The target is a DUF3828 domain-containing protein from Flavobacterium.

Target sequence: MKYFTRIFLFLLLFSRQFLAAQTDDAQVLEIILQRYYKTEKPVYKGRSQLLYLYCNRANNNEEIFEAIKNRKLPNDFLQQMRVQVVNDQVEKDWSAELNSIYENDKFKLRQKIVECLSLEKYQEVSKRLHLNNQRFMIISKPLYYPKDNIALVKVVFYRNIEHNSGSILLLEKTAAGWEIKEYLSPWAT

Starting minibinder sequence: GYRREIRRIEARVKRLLRQARSRRDRREYLRILAQADMFRGFRGPRLRERVLRYLRSSIDRVPRRR

Modelled complex:
């Protein structure tokens, strides 16, 4: 029985390590959410939420490459980014990454976000509550350059078709994890 | 359909972006591309029609400089 107990404890430790690990996408999402939800209040009955998260990831286009065109970058940087854009055309969402963040929830984000929303659900909530000040945060598929520990992510704050804003975030991975280093190419309408 | 129309708008904006001479016009075209990417996943015939009208009108409002 003692060797069975040691094998069982080893398996528990091994599985705990896998459950504790976060993907780069989850870490990148977590840091972005912390940045924009830091001052948001917890959601509870009777309080309107001001910032909602869209479940779907936005695609990337020429605007992300234009944001970095004047930077001194390795020769293969743009090629790796374009390969990722081409290879990552499947619809993806943030649900798995959000769940991963909520497992440890070191920034207490669950009480501020609860869940991401579909567009249809956001429109229902907006109509039912007569919300005028809320924004819908849309976050693109991250693009990675692992050799230099760089990521590019587009973040958009959608109020409606005519009124939205956005920027491209340059992130860098350090020993402490991913961090936002720059805000590029901001727009607002 | 809708996604084809979005691709046509993107192609038109990319051509205009290559011809743009002012930084202001370039920023406007890049914004329209970013919005097209965001709106591509939208559903519902009324919303989709509003998106296409908005994007086309946005292109028409960008002033050209020579």
């Amino acid at each position: 029985m003692k060797y069975f107990t040691r094998i069982f404890l080893f398996l528990l430790l091994f599985s705990r390590q896998f459950l504790a690990a976060q993907t780069d996408d989850a870490q990148v999402l977590e840091i972005i959410l912390q940045r924009y939800y830091k001052t948001e209040k917890p959601v509870y009955k009777g309080r309107s939420q001001l910032l909602y998260l869209y479940c779907n990831r936005a695609n990337n286009n020429e605007e992300i490459f234009e944001a970095i065109k004047n930077r001194k970058l390795p020769n293969d940087f743009l090629q790796q980014m374009r390969v990722q854009v081409v290879n990552d055309q499947v619809e993806k969402d943030w649900s798995a990454e959000l769940n991963s963040i909520y497992e440890n929830d070191k920034f207490k984000l669950r009480q501020k976000i609860v869940e991401c929303l579909s567009l249809e659900k956001y429109q229902e909530v907006s109509k039912r509550l007569h919300l005028n000040n809320q924004r819908f945060m849309i976050i693109s598929k991250p693009l990675y350059y692992p050799k230099d520990n760089i990521a590019l992510v587009k973040v958009v704050f959608y109020r409606n078709i005519e009124h939205n804003s956005g920027s491209i975030l340059l992130l860098e991975k350090t020993a402490a994890g991913w961090e936002i280093k720059e805000y590029l190419s901001p727009w607002a309408t | 359909g809708y996604r084809r129309e979005i691709r046509r708008i993107e192609a038109r904006v990319k051509r205009l972006l290559r011809q743009a001479r002012s930084r202001r016009d370039r920023r406007e075209y890049l914004r329209i591309l970013a919005q097209a990417d965001m709106f591509r996943g939208f559903r519902g015939p009324r919303l989709r029609e509003r998106v296409l009208r908005y994007l086309r009108s946005s292109i028409d409002r960008v002033p050209r400089r020579r």

All structures and binding effects described here are inferred by computation, not observed in experiments.

Mutant 1 carries R50→I in the binder's third helix, where R50 rests against target I161 and forms a salt bridge with E162. Claim: it is a better predicted binder than the starting design. Agree or disagree?

Result: Disagree; it is predicted to bind worse. The isoleucine only grazes I161 and cannot pair with E162, which suggests that arginine's reach and charge are useful here.

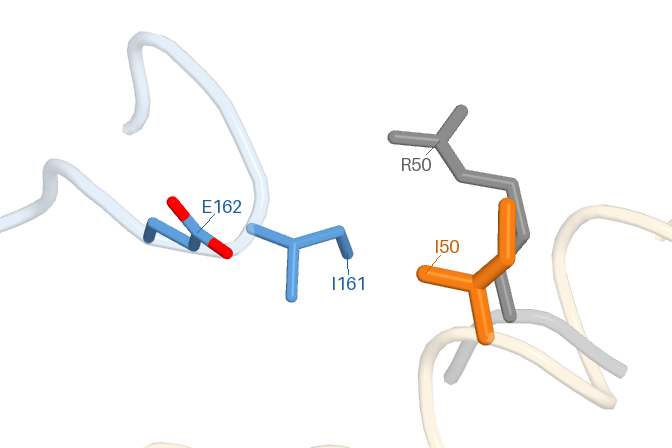
R50→I beside target I161 and E162, with the old side chain gray, the new one orange and target residues blue. These views use one predicted model apiece and draw its polar contacts as dashes; the text counts only contacts that most of the models share.

Mutant 2 combines A34→L, D37→E and R50→V. In the binder's second helix, A34 touches target E63 and W187, while D37 contacts target N59 and N61, pairs with K154 and lies near E63. Binder R50 meets target I161 and E162. Would this be a step backward?

Result: Yes, predicted binding worsens sharply, and no reliable complex emerges. Larger side chains at 34 and 37 may crowd the interface, and valine cannot form the E162 salt bridge, but these effects cannot be separated.

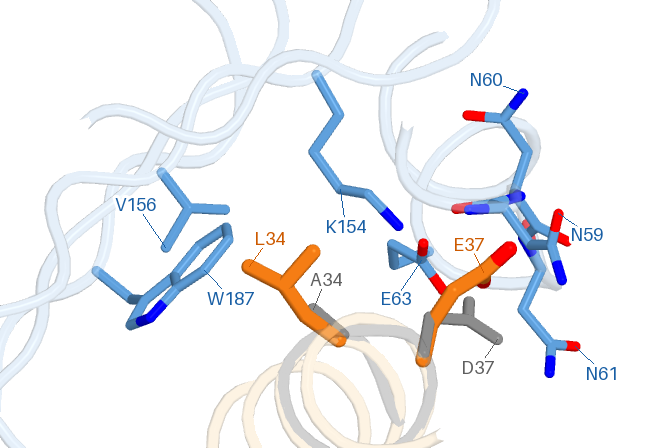
D37→E and A34→L, overlaid on the earlier design's pose, near target N59, N61, E63, K154 and W187.

Mutant 3 makes Q35→E in the second helix, where Q35 hydrogen-bonds to target N164. What verdict would you give it?

Result: Unfavourable; predicted binding falls steeply, and the binder's placement becomes uncertain. Glutamate is about the size of glutamine, so the likely problem is its negative charge facing an already acidic site.

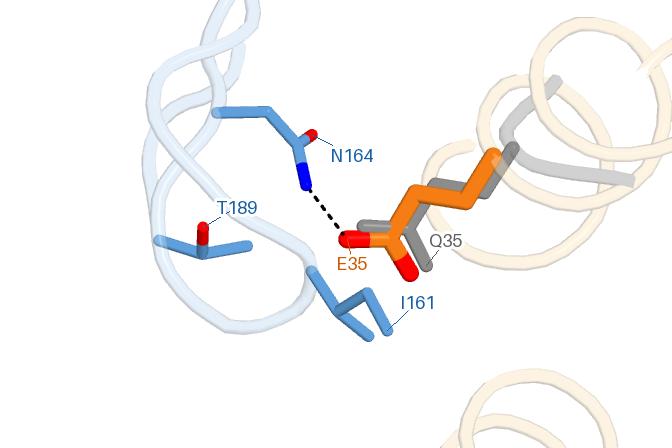
Q35→E with target I161, N164 and T189.

Mutant 4 has R26→A in the second helix. R26 forms a salt bridge with target E66 but also sits near the positive K69. Claim: this mutant outdoes the best design so far. Agree or disagree?

Result: Disagree; it is predicted to bind far worse, with no dependable binding position. The pairing with E66 probably outweighs any repulsion from K69.

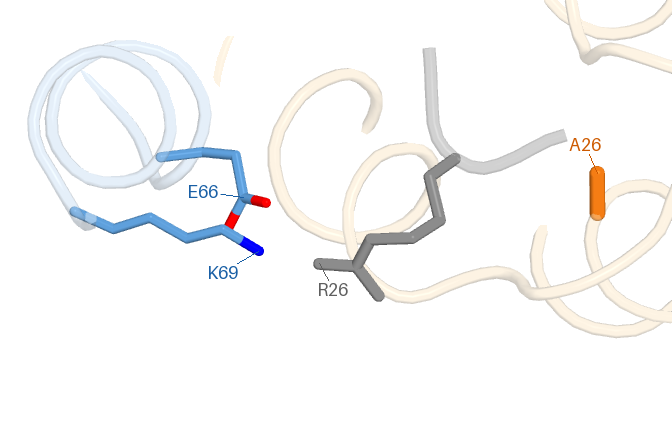
R26→A, overlaid on the earlier design's pose, beside target E66 and K69.

Mutant 5 introduces F39→Q in the second helix, where the phenylalanine lies against target Y158 and I161. Would that set the binder back?

Result: Yes, computed binding is much weaker, and the model cannot place the binder with confidence. A polar amide is probably a poor substitute for an aromatic ring on this hydrophobic patch.

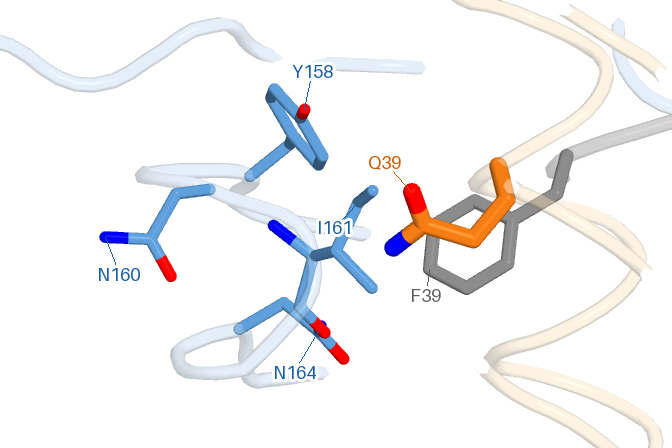
F39→Q, overlaid on the earlier design's pose, near target Y158, I161 and N164.

Mutant 6 places F42→I in the loop between the binder's second and third helices. F42 touches target L119 and Y158. What is your verdict?

Result: Unfavourable; predicted binding goes down. I42 keeps L119 but loses Y158, plausibly because it lacks the ring's reach and flat face. Elsewhere, binder D37 shifts its hydrogen bond from the backbone of target N61 to that of N59.

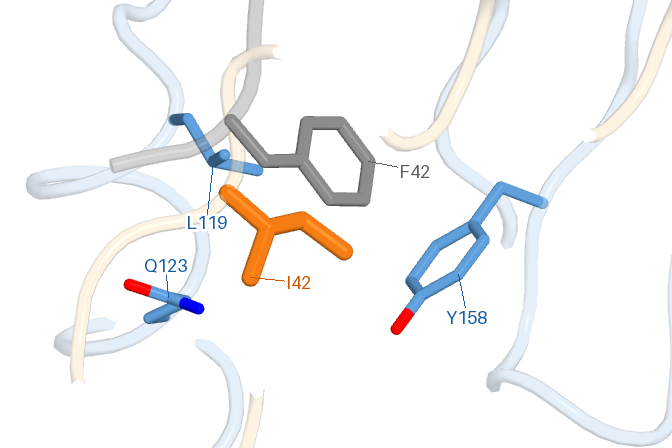
F42→I with target L119, Q123 and Y158.

Mutant 7 joins R26→K, L30→Q and F39→V, all in the second helix. R26 pairs with target E66, L30 leans on target E63 and E66, and F39 covers target Y158 and I161. Claim: the combination improves on the best design so far. Agree or disagree?

Result: Disagree; modelled binding is far worse, and no trustworthy arrangement is found. Losing the ring at 39 could contribute, as in mutant 5, though the other replacements may also cost something.

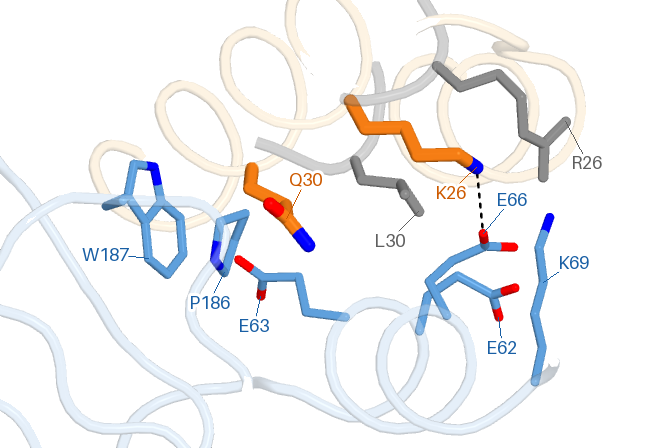
L30→Q and R26→K near target E62, E63, E66, K69 and W187.

Mutant 8 carries M38→I in the second helix, where methionine nestles among target I138, V156, Y158 and N164. Would this be a step backward?

Result: No, a predicted step forward, and this becomes the best design so far. Binder I38 retains only target I138 and V156, while binder D37 gains a hydrogen bond to target N61. A stiffer, branched side chain may fit this hydrophobic spot better despite its shorter reach.

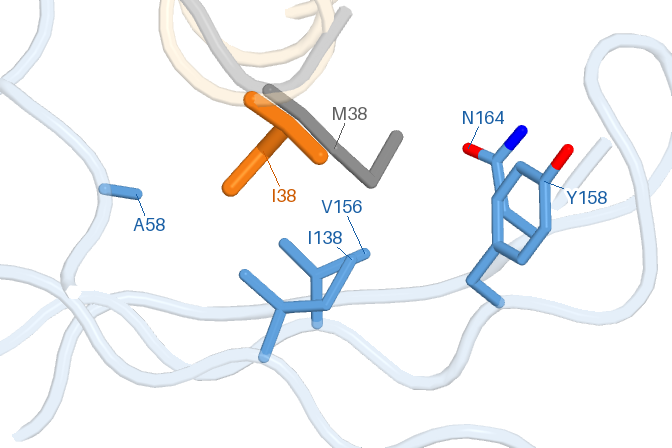
M38→I among target I138, V156, Y158 and N164.

Mutant 9 adds R31→K, V51→A and Y54→F to the I38 design. R31, in the second helix, lies along target W187 and T189. In the third helix, V51 touches target I161, and Y54 touches target I161 and E162. How would you judge this set?

Result: Unfavourable; predicted binding drops a long way. K31 and F54 keep the same partners, but A51 hardly reaches I161, and binder D37 loses its hydrogen bonds to target N61. Thinner packing around I161 is one possible cause.

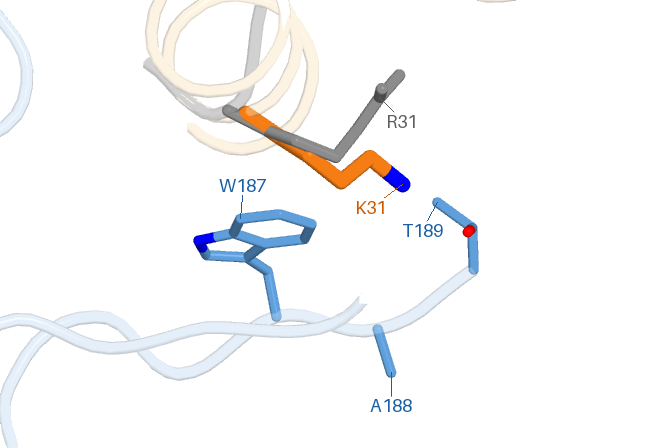
R31→K beside target W187, A188 and T189.

Mutant 10 groups R31→K and Y54→F with R43→K. R31 contacts target W187 and T189, Y54 contacts target I161 and E162, and the binder's loop residue R43 forms a salt bridge with target E120. Claim: this beats the best design so far. Agree or disagree?

Result: Disagree; it is expected to bind worse. K43 has no lasting target contact, while K31 and F54 keep their neighbours. The lost salt bridge is the visible change, but subtler packing differences at 31 or 54 could be responsible.

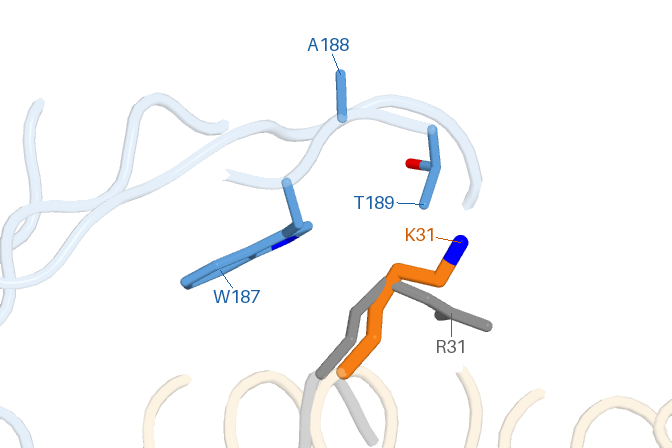
R31→K with target W187, A188 and T189.

Mutant 11 combines R23→P, R31→K and V51→A. R23, in the second helix, has no consistent target contact, R31 touches target W187 and T189, and V51 touches target I161. Would the binder lose ground?

Result: Yes, predicted binding worsens greatly. P23 gains no stable contact, K31 keeps its partners, and A51 again only brushes I161. Binder E10 and K14 lose contacts with target N61 and E62, respectively. Proline may disturb the helix, and the steep drop shared with mutant 9 casts suspicion on V51→A, although both also carry R31→K.

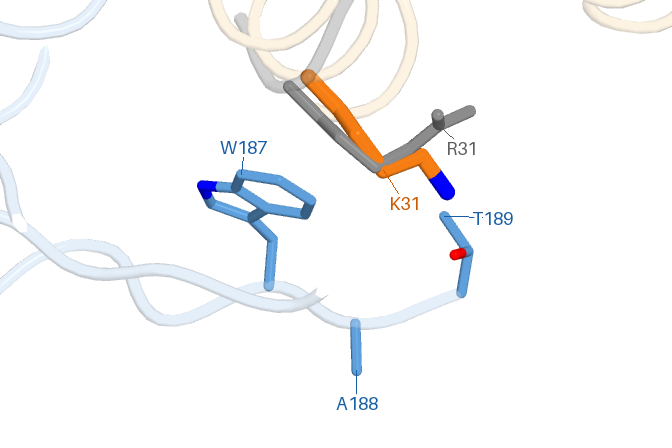
R31→K next to target W187, A188 and T189.

Mutant 12 brings together K14→E, L30→M and A34→T. K14, in the first helix, hydrogen-bonds to target N61 and touches E62. L30 rests on target E63 and E66, and A34 on target E63 and W187. What verdict would you give?

Result: Favourable; predicted binding goes up, and all three replacements join I38 in the best design so far. E14 keeps the same partners, M30 additionally reaches target A67, and T34 keeps W187 but leaves E63. Binder D37 gains hydrogen bonds to target N59 and loses its bond to the N61 backbone, and binder E10 also loses its bond to N61. Methionine's reach may help, but no replacement can be credited alone.

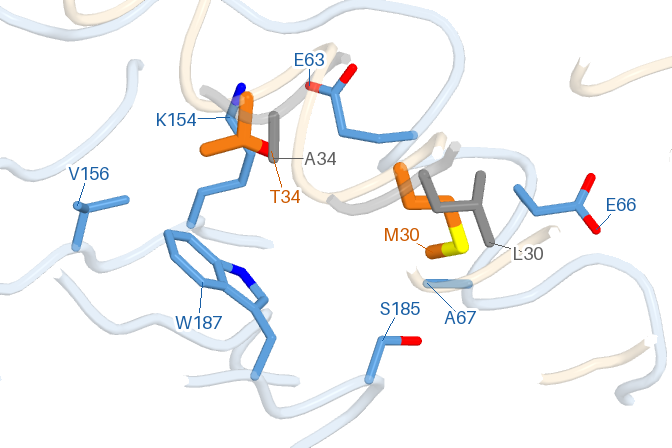
L30→M and A34→T near target E63, E66, A67 and W187.

Mutant 13 makes only R43→K in this updated design, at the loop arginine that pairs with target E120. Claim: it is a better predicted binder than the best design so far. Agree or disagree?

Result: Disagree; predicted binding is about equal, and R43 stays. Lysine holds no regular target contact, so the salt bridge appears dispensable. That points toward R31→K or Y54→F as the trouble in mutant 10, though the background differs.

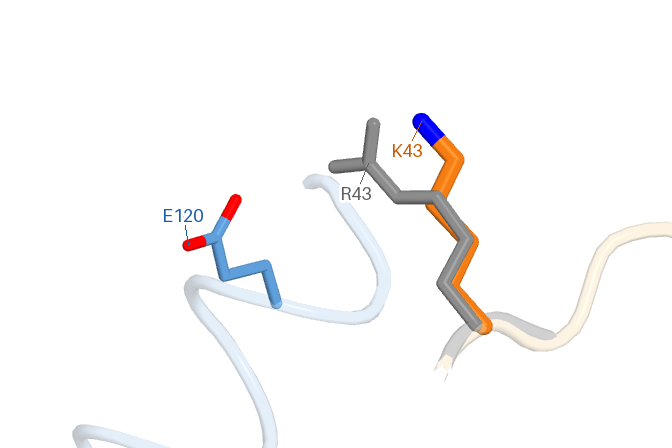
R43→K with target E120.

Mutant 14 has E10→N, L17→Y and L47→H. In the first helix, E10 now just skims target N61, and L17 touches target E66. L47, in the third helix, meets target I161. Would this be a step backward?

Result: Yes, computed binding is far poorer, and the complex is too uncertain for its contacts to be read. A bulky tyrosine or a polar histidine might upset the packing, but the cause is unresolved.

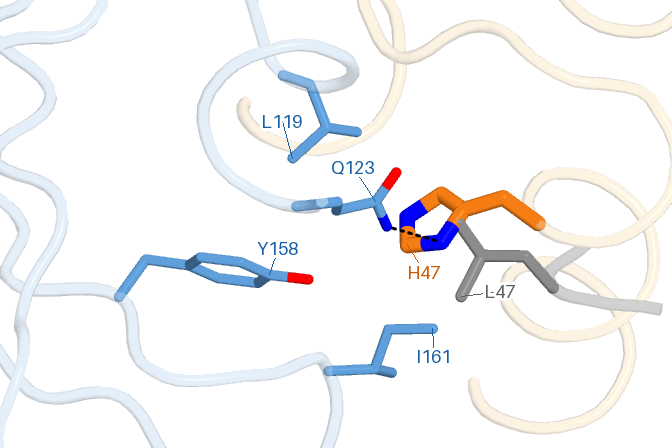
L47→H near target L119, Q123, Y158 and I161.

Mutant 15 carries L17→P, F39→P and R43→H. L17 contacts target E66, F39 lies on target Y158 and I161, and R43 pairs with target E120. What is your verdict?

Result: Unfavourable; predicted binding falls sharply, with no convincing docked structure. Proline lacks the backbone hydrogen that helical bonding needs, so it may distort both the first and second helices. The ring at 39 is also gone.

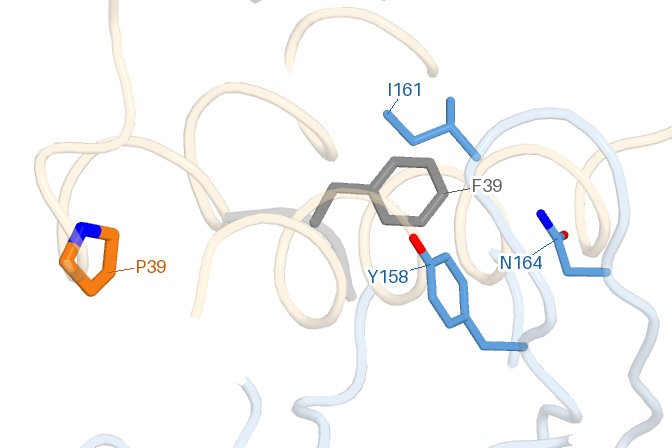
F39→P, overlaid on the earlier design's pose, near target Y158, I161 and N164.

Mutant 16 makes L47→Q in the third helix, where leucine sits against target I161. Claim: it surpasses the best design so far. Agree or disagree?

Result: Disagree; modelled binding is about the same, so L47 stays. Q47 hydrogen-bonds to target Q123, and binder F42 picks up contact with I161. These gains may offset the lost leucine packing.

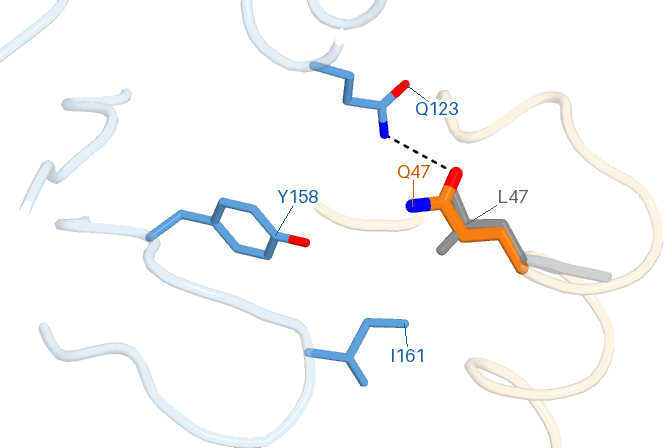
L47→Q with target Q123, Y158 and I161.

Mutant 17 combines R26→P, R31→I and R43→M. R26 and R43 form salt bridges with target E66 and E120, respectively, and R31 rests on target W187 and T189. Would these replacements set the binder back?

Result: Yes, predicted binding is much worse, and the binder's position is unreliable. Removing so much positive charge probably suits this acidic site poorly, and proline may strain the helix. Mutant 4 makes the loss of R26 a plausible contributor.

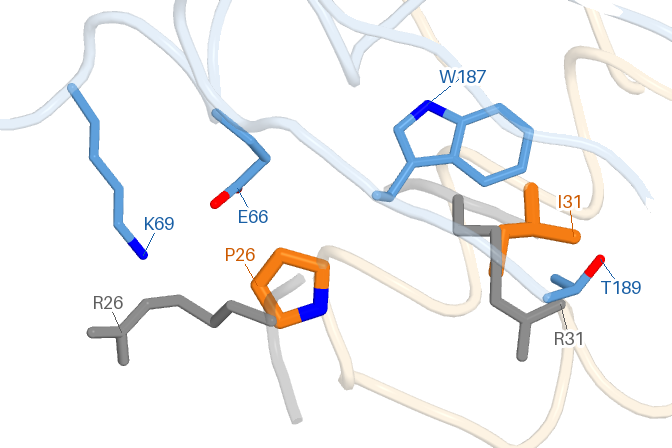
R31→I and R26→P, overlaid on the earlier design's pose, near target E66, K69, W187 and T189.

Mutant 18 introduces Q35→L at the second-helix glutamine that hydrogen-bonds to target N164. How would you judge it?

Result: Neutral; predicted binding is essentially flat, and Q35 stays. Leucine lies against target N164 and W187, perhaps making up for the hydrogen bond. This supports charge as the problem in mutant 3.

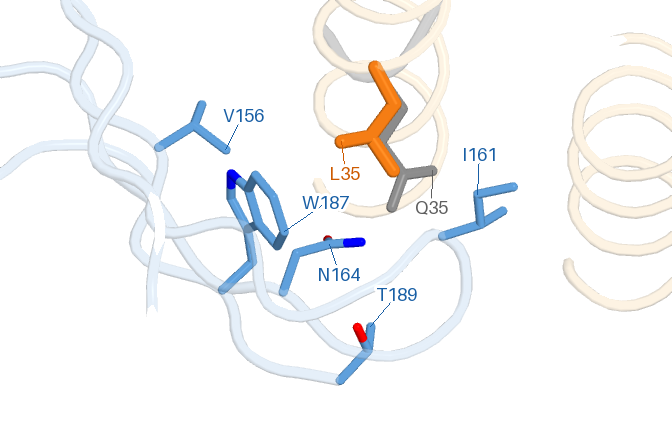
Q35→L near target I161, N164, W187 and T189.

The best design overall is mutant 12, which carries K14→E, L30→M, A34→T and M38→I. It has a confidently modelled interface and is predicted to bind far better than the starting design.

Final sequence: GYRREIRRIEARVERLLRQARSRRDRREYMRILTQADIFRGFRGPRLRERVLRYLRSSIDRVPRRR

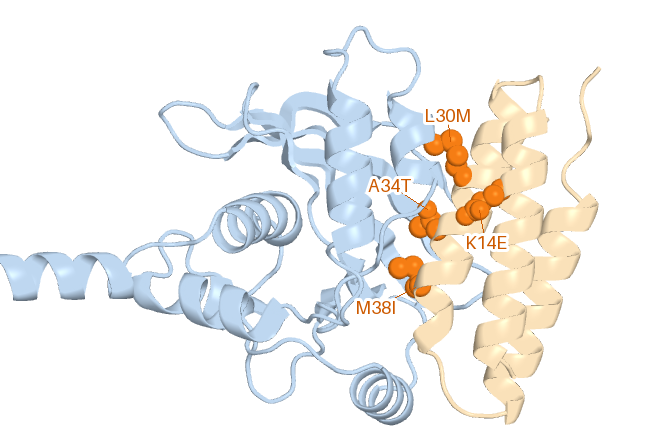
The whole final complex, with the target pale blue, the binder pale orange and side chains that differ from the start as orange spheres.

For this target, the predictions favour a binder whose second helix carries much of the interface, supported by the following loop and third helix. On the hydrophobic side, they favour branched I38 against target I138 and V156, and aromatic F39 and F42 around target Y158. Binder V51 and Y54 help cover target I161, though neither is tested alone.

Among the charged contacts, they favour arginines at binder 26 and 50, paired with target E66 and E162. Binder E14, M30 and T34 are favoured as a set. Keeping R31 against target W187 and D37 beside target N59 looks prudent, on evidence from combined replacements only. There is room for leucine at binder 35, lysine at 43 or glutamine at 47. The predictions argue against a negative charge at 35, short uncharged side chains at 26 or 50, removal of the rings at 39 or 42 and, less certainly, prolines in the helices.